A surface that mixes acidic side chains with exposed aromatic and aliphatic ones sets a binder two tasks: covering the nonpolar groups, and leaving the neighbouring carboxylates either solvated or paired. The surface considered here belongs to a CDI immunity protein domain-containing protein from Bacillaceae, and the binder is a nanobody.

Target sequence: MLQIDSKEEIKEFMETFFGNMGVNKFIRVLNEFKNRTGFGMENIHILFYNDFEEWDEFRCKENEVSLIMEYPAVAEDTIGYTDFLQLYIFLVAKSKNYILKQPELLEEINELLKEVKNAFGLE

Starting nanobody: ELQLVESGGGLVQAGGSLTVSCAASGFTDGNMVMGWSRQAPGKERELVAGITSDGSTYYADTVKGRFTISRDNAKNTLYLQMNSLKPEDTAMYYCARRFNPGGGPGKFYYWGQGTQVTVSG

This is the structural model for those sequences.
Amino acid sequence: MLQIDSKEEIKEFMETFFGNMGVNKFIRVLNEFKNRTGFGMENIHILFYNDFEEWDEFRCKENEVSLIMEYPAVAEDTIGYTDFLQLYIFLVAKSKNYILKQPELLEEINELLKEVKNAFGLE
Amino acid sequence: ELQLVESGGGLVQAGGSLTVSCAASGFTDGNMVMGWSRQAPGKERELVAGITSDGSTYYADTVKGRFTISRDNAKNTLYLQMNSLKPEDTAMYYCARRFNPGGGPGKFYYWGQGTQVTVSG
Repeated sequence: MLQIDSKEEIKEFMETFFGNMGVNKFIRVLNEFKNRTGFGMENIHILFYNDFEEWDEFRCKENEVSLIMEYPAVAEDTIGYTDFLQLYIFLVAKSKNYILKQPELLEEINELLKEVKNAFGLE
Repeated sequence: ELQLVESGGGLVQAGGSLTVSCAASGFTDGNMVMGWSRQAPGKERELVAGITSDGSTYYADTVKGRFTISRDNAKNTLYLQMNSLKPEDTAMYYCARRFNPGGGPGKFYYWGQGTQVTVSG
């Protein structure tokens, strides 16, 4: 098991997780994150503390998320952690790309981002 | 079809031994983190044992030294060897694994239907 913990490694994780995500899936991600519930694709996940069983080796602390990539998406299973502020910063940055392409989504996406910010306790 | 099927439960005398197993089928994500939990009537489900992807094991204090978790990756089967059984070990025993559905919100573990272990005497 590899642990990632550098800012560059976490950025690379986020680029992989969000990189080919369509706007409809991004909106679904925001709807889950505002409830502190995770989102997963076949071999890549962002999970919150309450998403885990207590025996799970990948469980994060209550105020952070687990960043998980599993074989065969990577050669060796990979675990990282990041706090809510850093996750929120990535969400805001990704939202700008969607709004640029579809400006009619501005109000919906910004409202969801407010709800996520509130759920993360960042106000 | 995704399945976790527990088997090997039964009636056993106090001090006896029993092995339960959990056969997994239909999962394609390569995730091998698995665990056992149990639930007695009128009680909440409690953790019993877990095994990580690298084979490291975890045990609840109530079963340490008596129970052994193991995994046969070739058969996709999880085992729980239970020794020195006590009446308080009587419960429905469930296996679980991390469930990775490929895209979407939701459930991150899949649970079997359970196998009953009853310890008398």

All structures and outcomes are computed, so they reflect a model's assessment of the interface and not any measurement of binding. Numbering runs sequentially along each chain, without an antibody scheme. Each mutant is made from and compared with the template, the best design so far. The starting template has no reliably modelled position on the target.

The first mutant changes P to I at position 105 and Y to K at position 109, both in CDR3, where no contacts can yet be assigned. The pair is predicted to weaken binding and is dropped. The nanobody's placement remains uncertain, leaving no structural explanation.

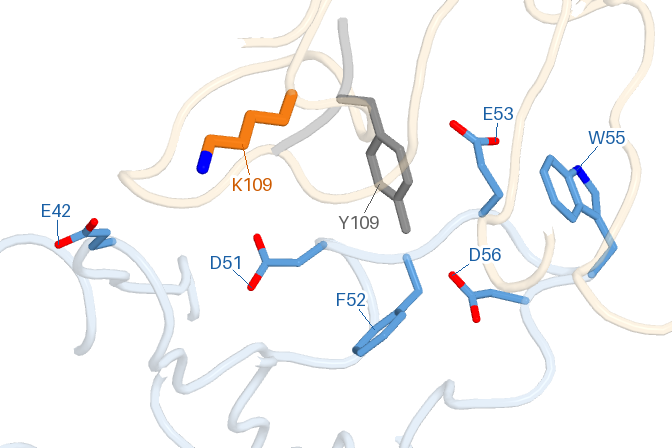
Y to K at position 109 near target D51, F52, E53 and W55, with the old side chain gray, the new one orange and target residues blue. Dashes in these pictures mark polar contacts in a single prediction; only those that persist from model to model count as bonds in the text.

Again without known contacts, CDR3 receives N to K at position 100 and P to N at position 105. This mutant is a better predicted binder and becomes the template. It adopts a defined pose, in which K100 makes a backbone hydrogen bond to target H45 and N105 has no lasting contact. Added positive charge may suit the acidic surface, but neither mutation can be credited alone.

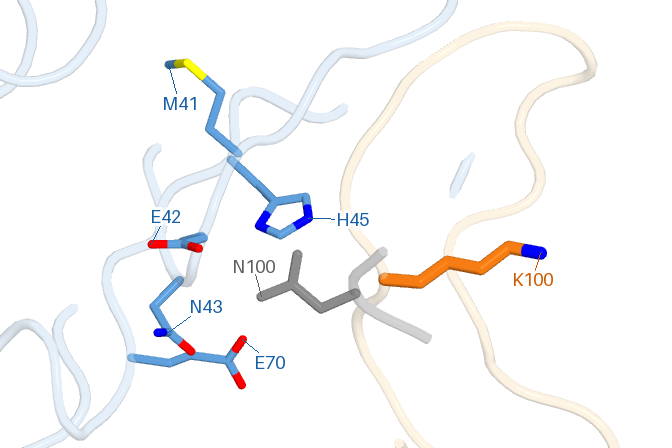
N to K at position 100, with target M41, E42, H45 and E70.

G to W at position 35 in CDR1 is paired with F to I at position 108 in CDR3. G35 grazes target W55, while F108 rests against target G38, F39, H45, L47 and D51. Predicted binding diminishes, and the template stands. No dependable pose remains, perhaps because tryptophan crowds the interface or isoleucine cannot replace the broad ring.

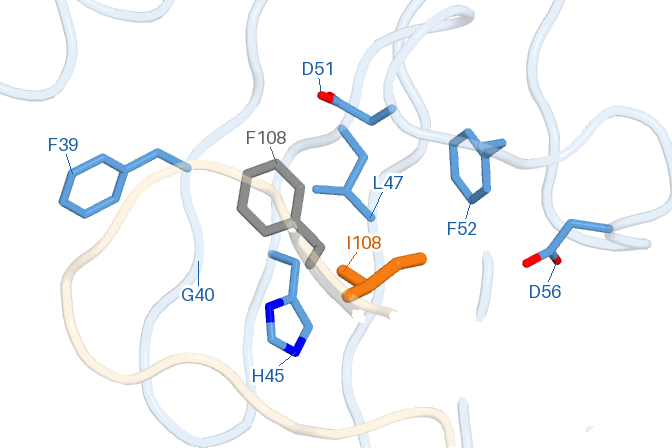
F to I at position 108, with target F39, H45, L47 and D51.

Another mutant combines D to V at position 29 in CDR1 with G to L at position 102 in CDR3. D29 lies against target Y71, and G102 forms a main-chain hydrogen bond with the backbone of target G40. The combination is predicted to be very damaging. The complex becomes ill-defined, possibly because so close an approach between backbones leaves little room for leucine.

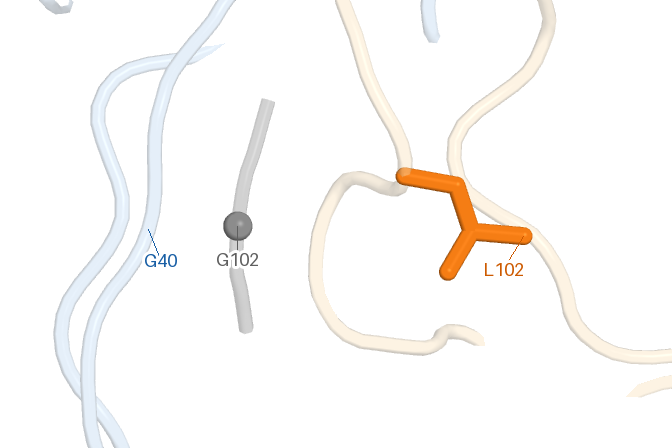
G to L at position 102, overlaid on the template's pose beside target G40.

D to E at position 29 comes with R to K at position 98 in CDR3. D29 contacts target Y71, while R98 lies against target D56 and F58 and forms salt bridges with D56 and E57. These mutations are predicted to strengthen binding, and both are kept. K98 retains the D56 bridge, and E29 only brushes Y71. Binder T28 now meets Y71 and hydrogen bonds to its backbone, and framework L47 reaches target E53. Binder F99 and Y109 lose contact with target F52, and F99 also leaves target E70. With charges unchanged, the gain may come from a reseating of the interface.

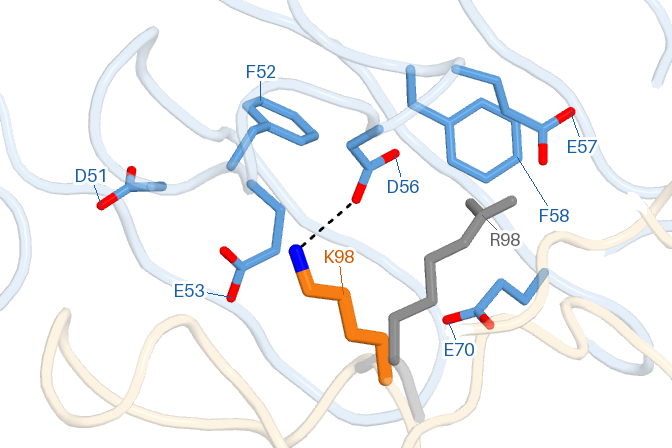
R to K at position 98, with target D56, E57 and F58.

In CDR3, P to K at position 101 accompanies N to P at position 105. P101 sits against target M41, whereas N105 has no consistent partner. The result is a much poorer predicted binder that cannot be placed reliably. Moving a proline may reshape the loop as well as disturb its nonpolar contact with methionine.

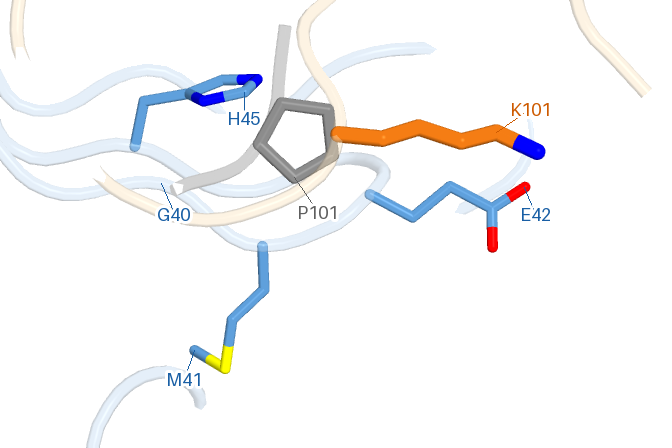
P to K at position 101, with target G40, M41, E42 and H45.

A single mutation, F to P at position 108, replaces the ring that meets target G38, F39, H45, L47 and D51. It is predicted to weaken binding sharply. No clear pose survives, plausibly because proline both removes aromatic surface and constrains the backbone.

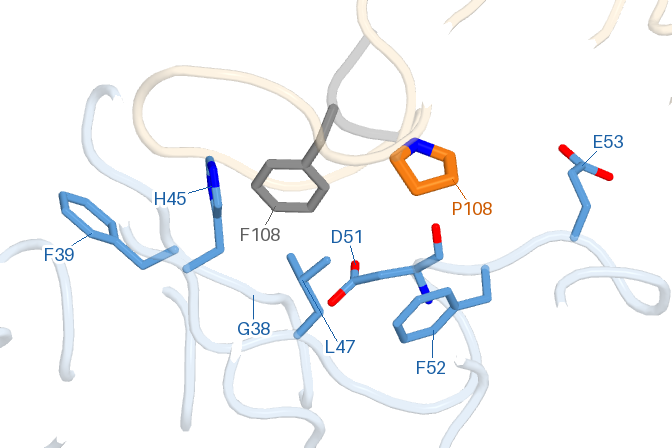
F to P at position 108, with target G38, F39, H45, L47 and D51.

K to N at position 100 and P to K at position 101 alter the residues that bond to target H45 and contact target M41, respectively. Together they are predicted to be highly harmful, and the pose is lost. Net charge is preserved, which points to local geometry. Both mutants containing K101 fare badly, suggesting a role for P101, though neither isolates it.

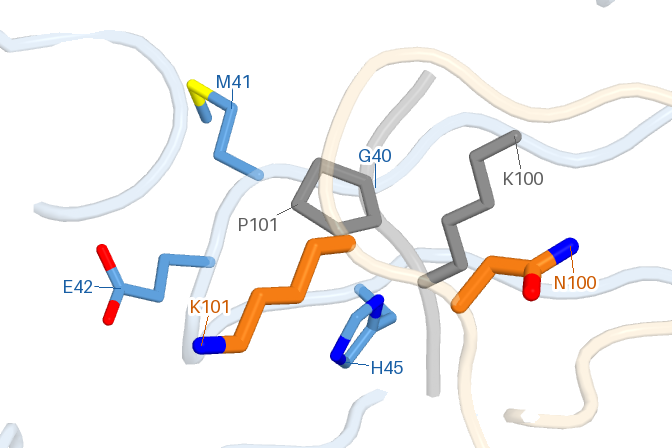
K to N at position 100 and P to K at position 101, with target G40, M41, E42 and H45.

F to S at position 108 is combined with Y to H at position 109. F108 covers the patch around target L47, and Y109 lightly touches target E53 and W55. Predicted binding falls steeply, with no settled arrangement of the chains. A small, polar serine would probably cover that patch poorly, although the histidine may contribute too.

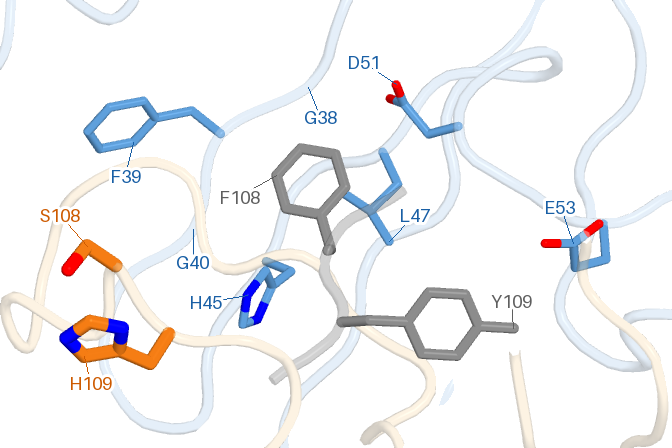
F to S at position 108 and Y to H at position 109, overlaid on the template's pose near target F39, L47, D51 and E53.

T to S at position 52 in CDR2 joins K to R at position 107 in CDR3. T52 contacts target W55, while K107 lies along target D51 and pairs with E53. Although conservative, the mutations are predicted to diminish binding greatly. No trustworthy pose remains to show whether the lost methyl group or the larger cation is responsible.

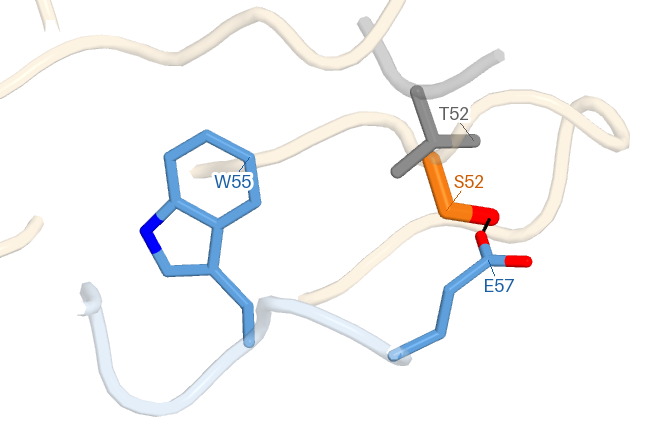
T to S at position 52, with target W55 and E57.

The next mutant carries E to F at position 29 and N to P at position 105. E29 skims target Y71, and N105 makes no stable contact. The pair is predicted to be advantageous and enters the template. F29 finds no steady partner, and P105 just reaches target E32 and G38. Elsewhere, binder N31 gains contact with target M1 and a hydrogen bond to D77, and binder V33 meets target E57, while binder T28 and T52 release target Y71 and W55, respectively. The benefit may therefore be indirect, through a shift of CDR1. Evidently P105 can be accommodated, casting further suspicion on K101 in the earlier pairing.

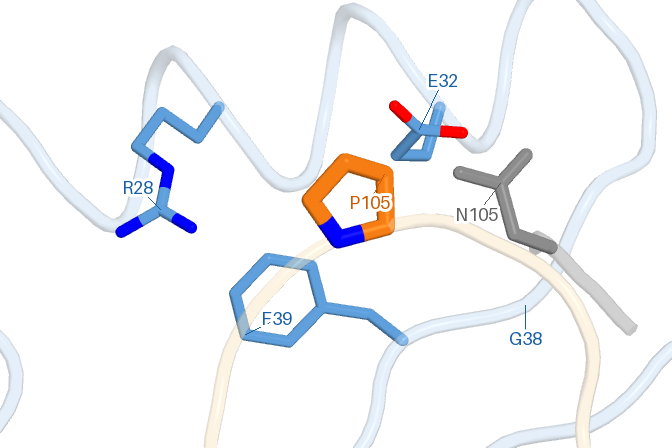
N to P at position 105, with the previous binder overlaid on the new pose near target E32, G38 and F39.

P to H at position 105, on its own, replaces a residue in glancing contact with target E32 and G38. It is predicted to boost binding and is carried forward. H105 has no persistent target contact, but binder F99 gains packing and a backbone hydrogen bond with target H45, and P101 regains target M41. Relieving proline's constraint here may let the rest of CDR3 settle.

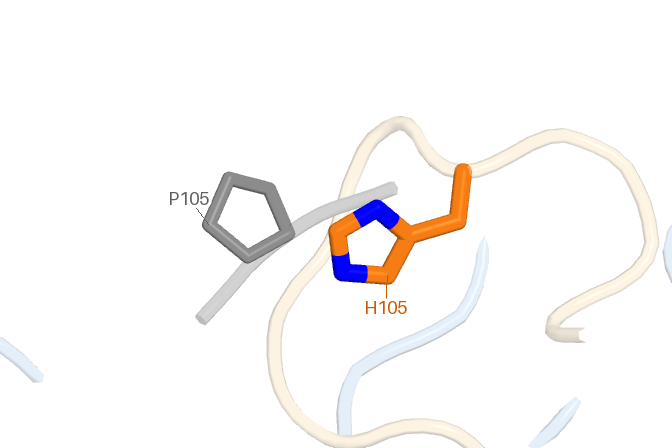
P to H at position 105, with the previous binder overlaid on the new pose and no target residue near enough to draw.

In CDR2, S to G at position 53 is paired with Y to F at position 58. S53 hydrogen bonds to target E57 through both backbone and side chain, and Y58 leans on target W55. This is a far poorer predicted binder, without a defined pose. Each mutation removes a hydroxyl, and losing the one that engages E57 is a plausible cause.

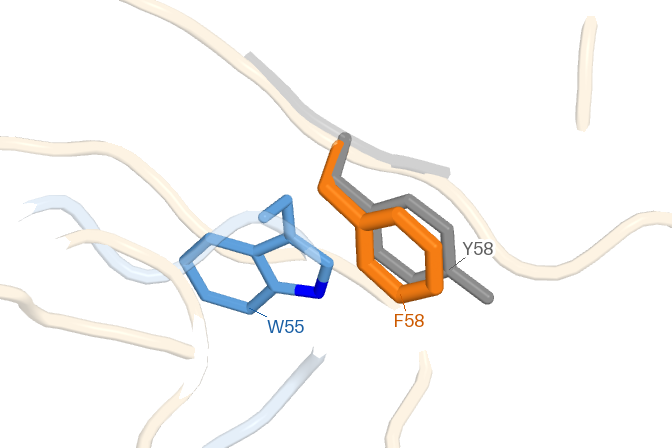
Y to F at position 58, overlaid on the template's pose beside target W55.

F to Q at position 99 and G to T at position 106 both fall in CDR3. F99 nestles among target H45, L47, F58 and I68, with a backbone bond to H45, and G106 grazes target D51. The mutations are predicted to be severely damaging, and the placement becomes uncertain. Glutamine probably suits this largely nonpolar cluster poorly, and threonine may restrict the loop.

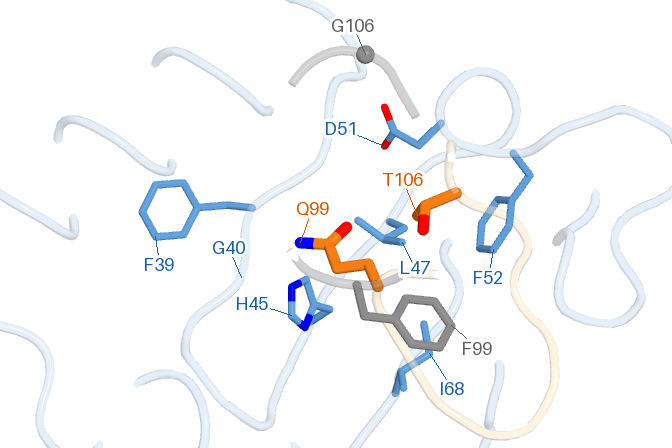
F to Q at position 99 and G to T at position 106, overlaid on the template's pose near target H45, L47, D51 and I68.

K to R at position 107 is now combined with F to W at position 108. K107 hydrogen bonds to the backbone of target N50, and F108 contacts target G38, L47 and D51. Binding is predicted to weaken. R107 keeps the N50 bond, contacts D51 and forms a salt bridge with target E53. W108 lies against target E53 and W55 instead of the original patch, hydrogen bonding to E53, and binder F99 and K100 lose their backbone bonds to target H45. The new polar contacts apparently do not repay these losses.

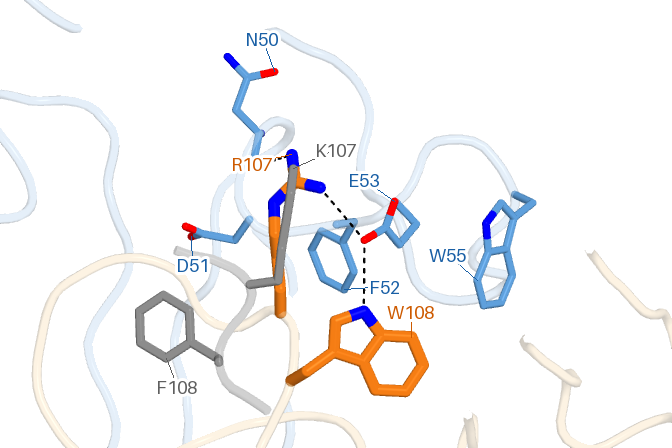
K to R at position 107 and F to W at position 108, with the template overlaid on the new pose near target N50, D51, E53 and W55.

S to R at position 53 accompanies F to W at position 108, replacing the serine bonded to target E57 and the ring on target G38, L47 and D51. This pairing is predicted to be harmful. R53 keeps the backbone bond, adds a salt bridge to E57 and touches target F58, but W108 again shifts to target E53 and W55. Binder F99 and K107 lose their bonds to target H45 and N50, respectively. The repeated shift suggests that indole fits the phenylalanine site poorly, although it is never tested alone.

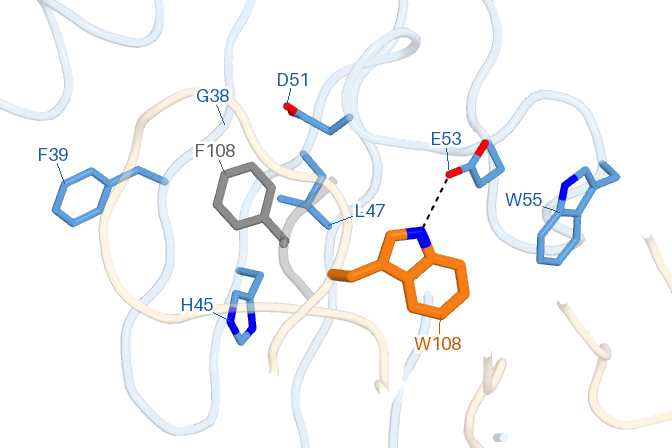
F to W at position 108, with target G38, L47, D51, E53 and W55.

G to I at position 102 and G to N at position 106 add side chains where CDR3 bonds to the backbone of target G40 and brushes target D51. The mutations are predicted to diminish binding markedly. Neither new residue holds a target contact, binder P101 leaves target M41, and K107 loses its bond to target N50. One or both glycines probably permit a loop shape that larger residues disfavor.

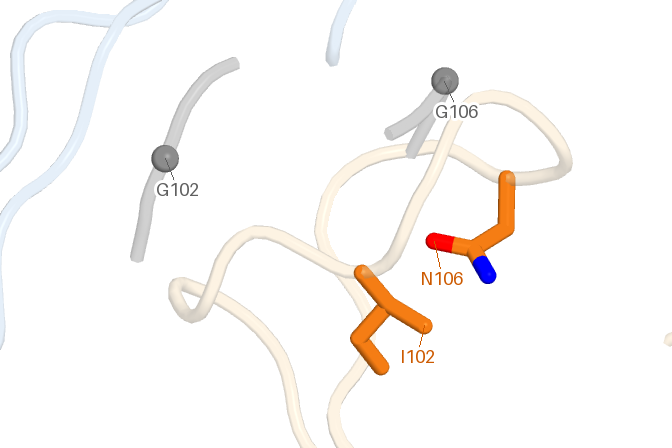
G to I at position 102 and G to N at position 106, with the template overlaid on the new pose and no target residue near enough to draw.

The best design is the template carrying F29, K98, K100 and H105. It is a far better predicted binder than the start, and its interface is modelled with confidence.

Final nanobody: ELQLVESGGGLVQAGGSLTVSCAASGFTFGNMVMGWSRQAPGKERELVAGITSDGSTYYADTVKGRFTISRDNAKNTLYLQMNSLKPEDTAMYYCARKFKPGGGHGKFYYWGQGTQVTVSG

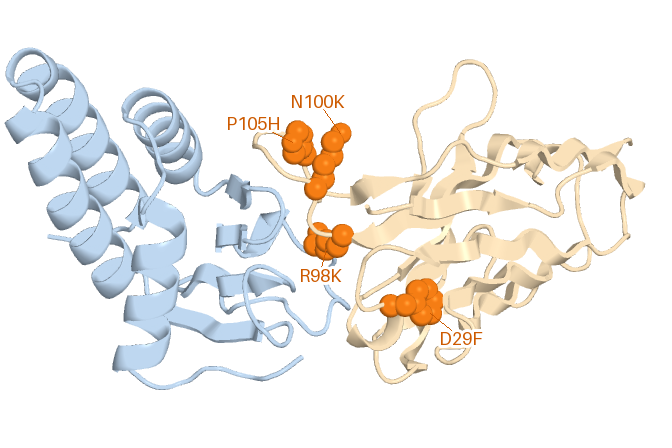
The whole final complex, with the target pale blue, the binder pale orange and side chains that differ from the start as orange spheres.

The predictions favor an interface carried mainly by CDR3. Phenylalanine suits position 99, against target H45, L47, F58 and I68, and position 108, against target G38, L47 and D51. Binder K100, P101 and G102 follow target H45, M41 and G40 through backbone bonds and compact packing. Around this core, binder R97 pairs with target E70, K98 and K107 bond to the backbones of target D51 and N50, and binder N31, S53 and Y109 donate hydrogen bonds to target D77, E57 and E53. Binder V33, L47 and Y58 cover target W55, while F29 and H105 appear to act, if at all, through loop shape. Proline at 108 is clearly disfavored. On the weaker evidence of paired mutations, so are other replacements of either phenylalanine, lysine at 101, arginine at 107, bulk at glycines 35, 102 and 106, and trimming of the CDR2 side chains that face the target.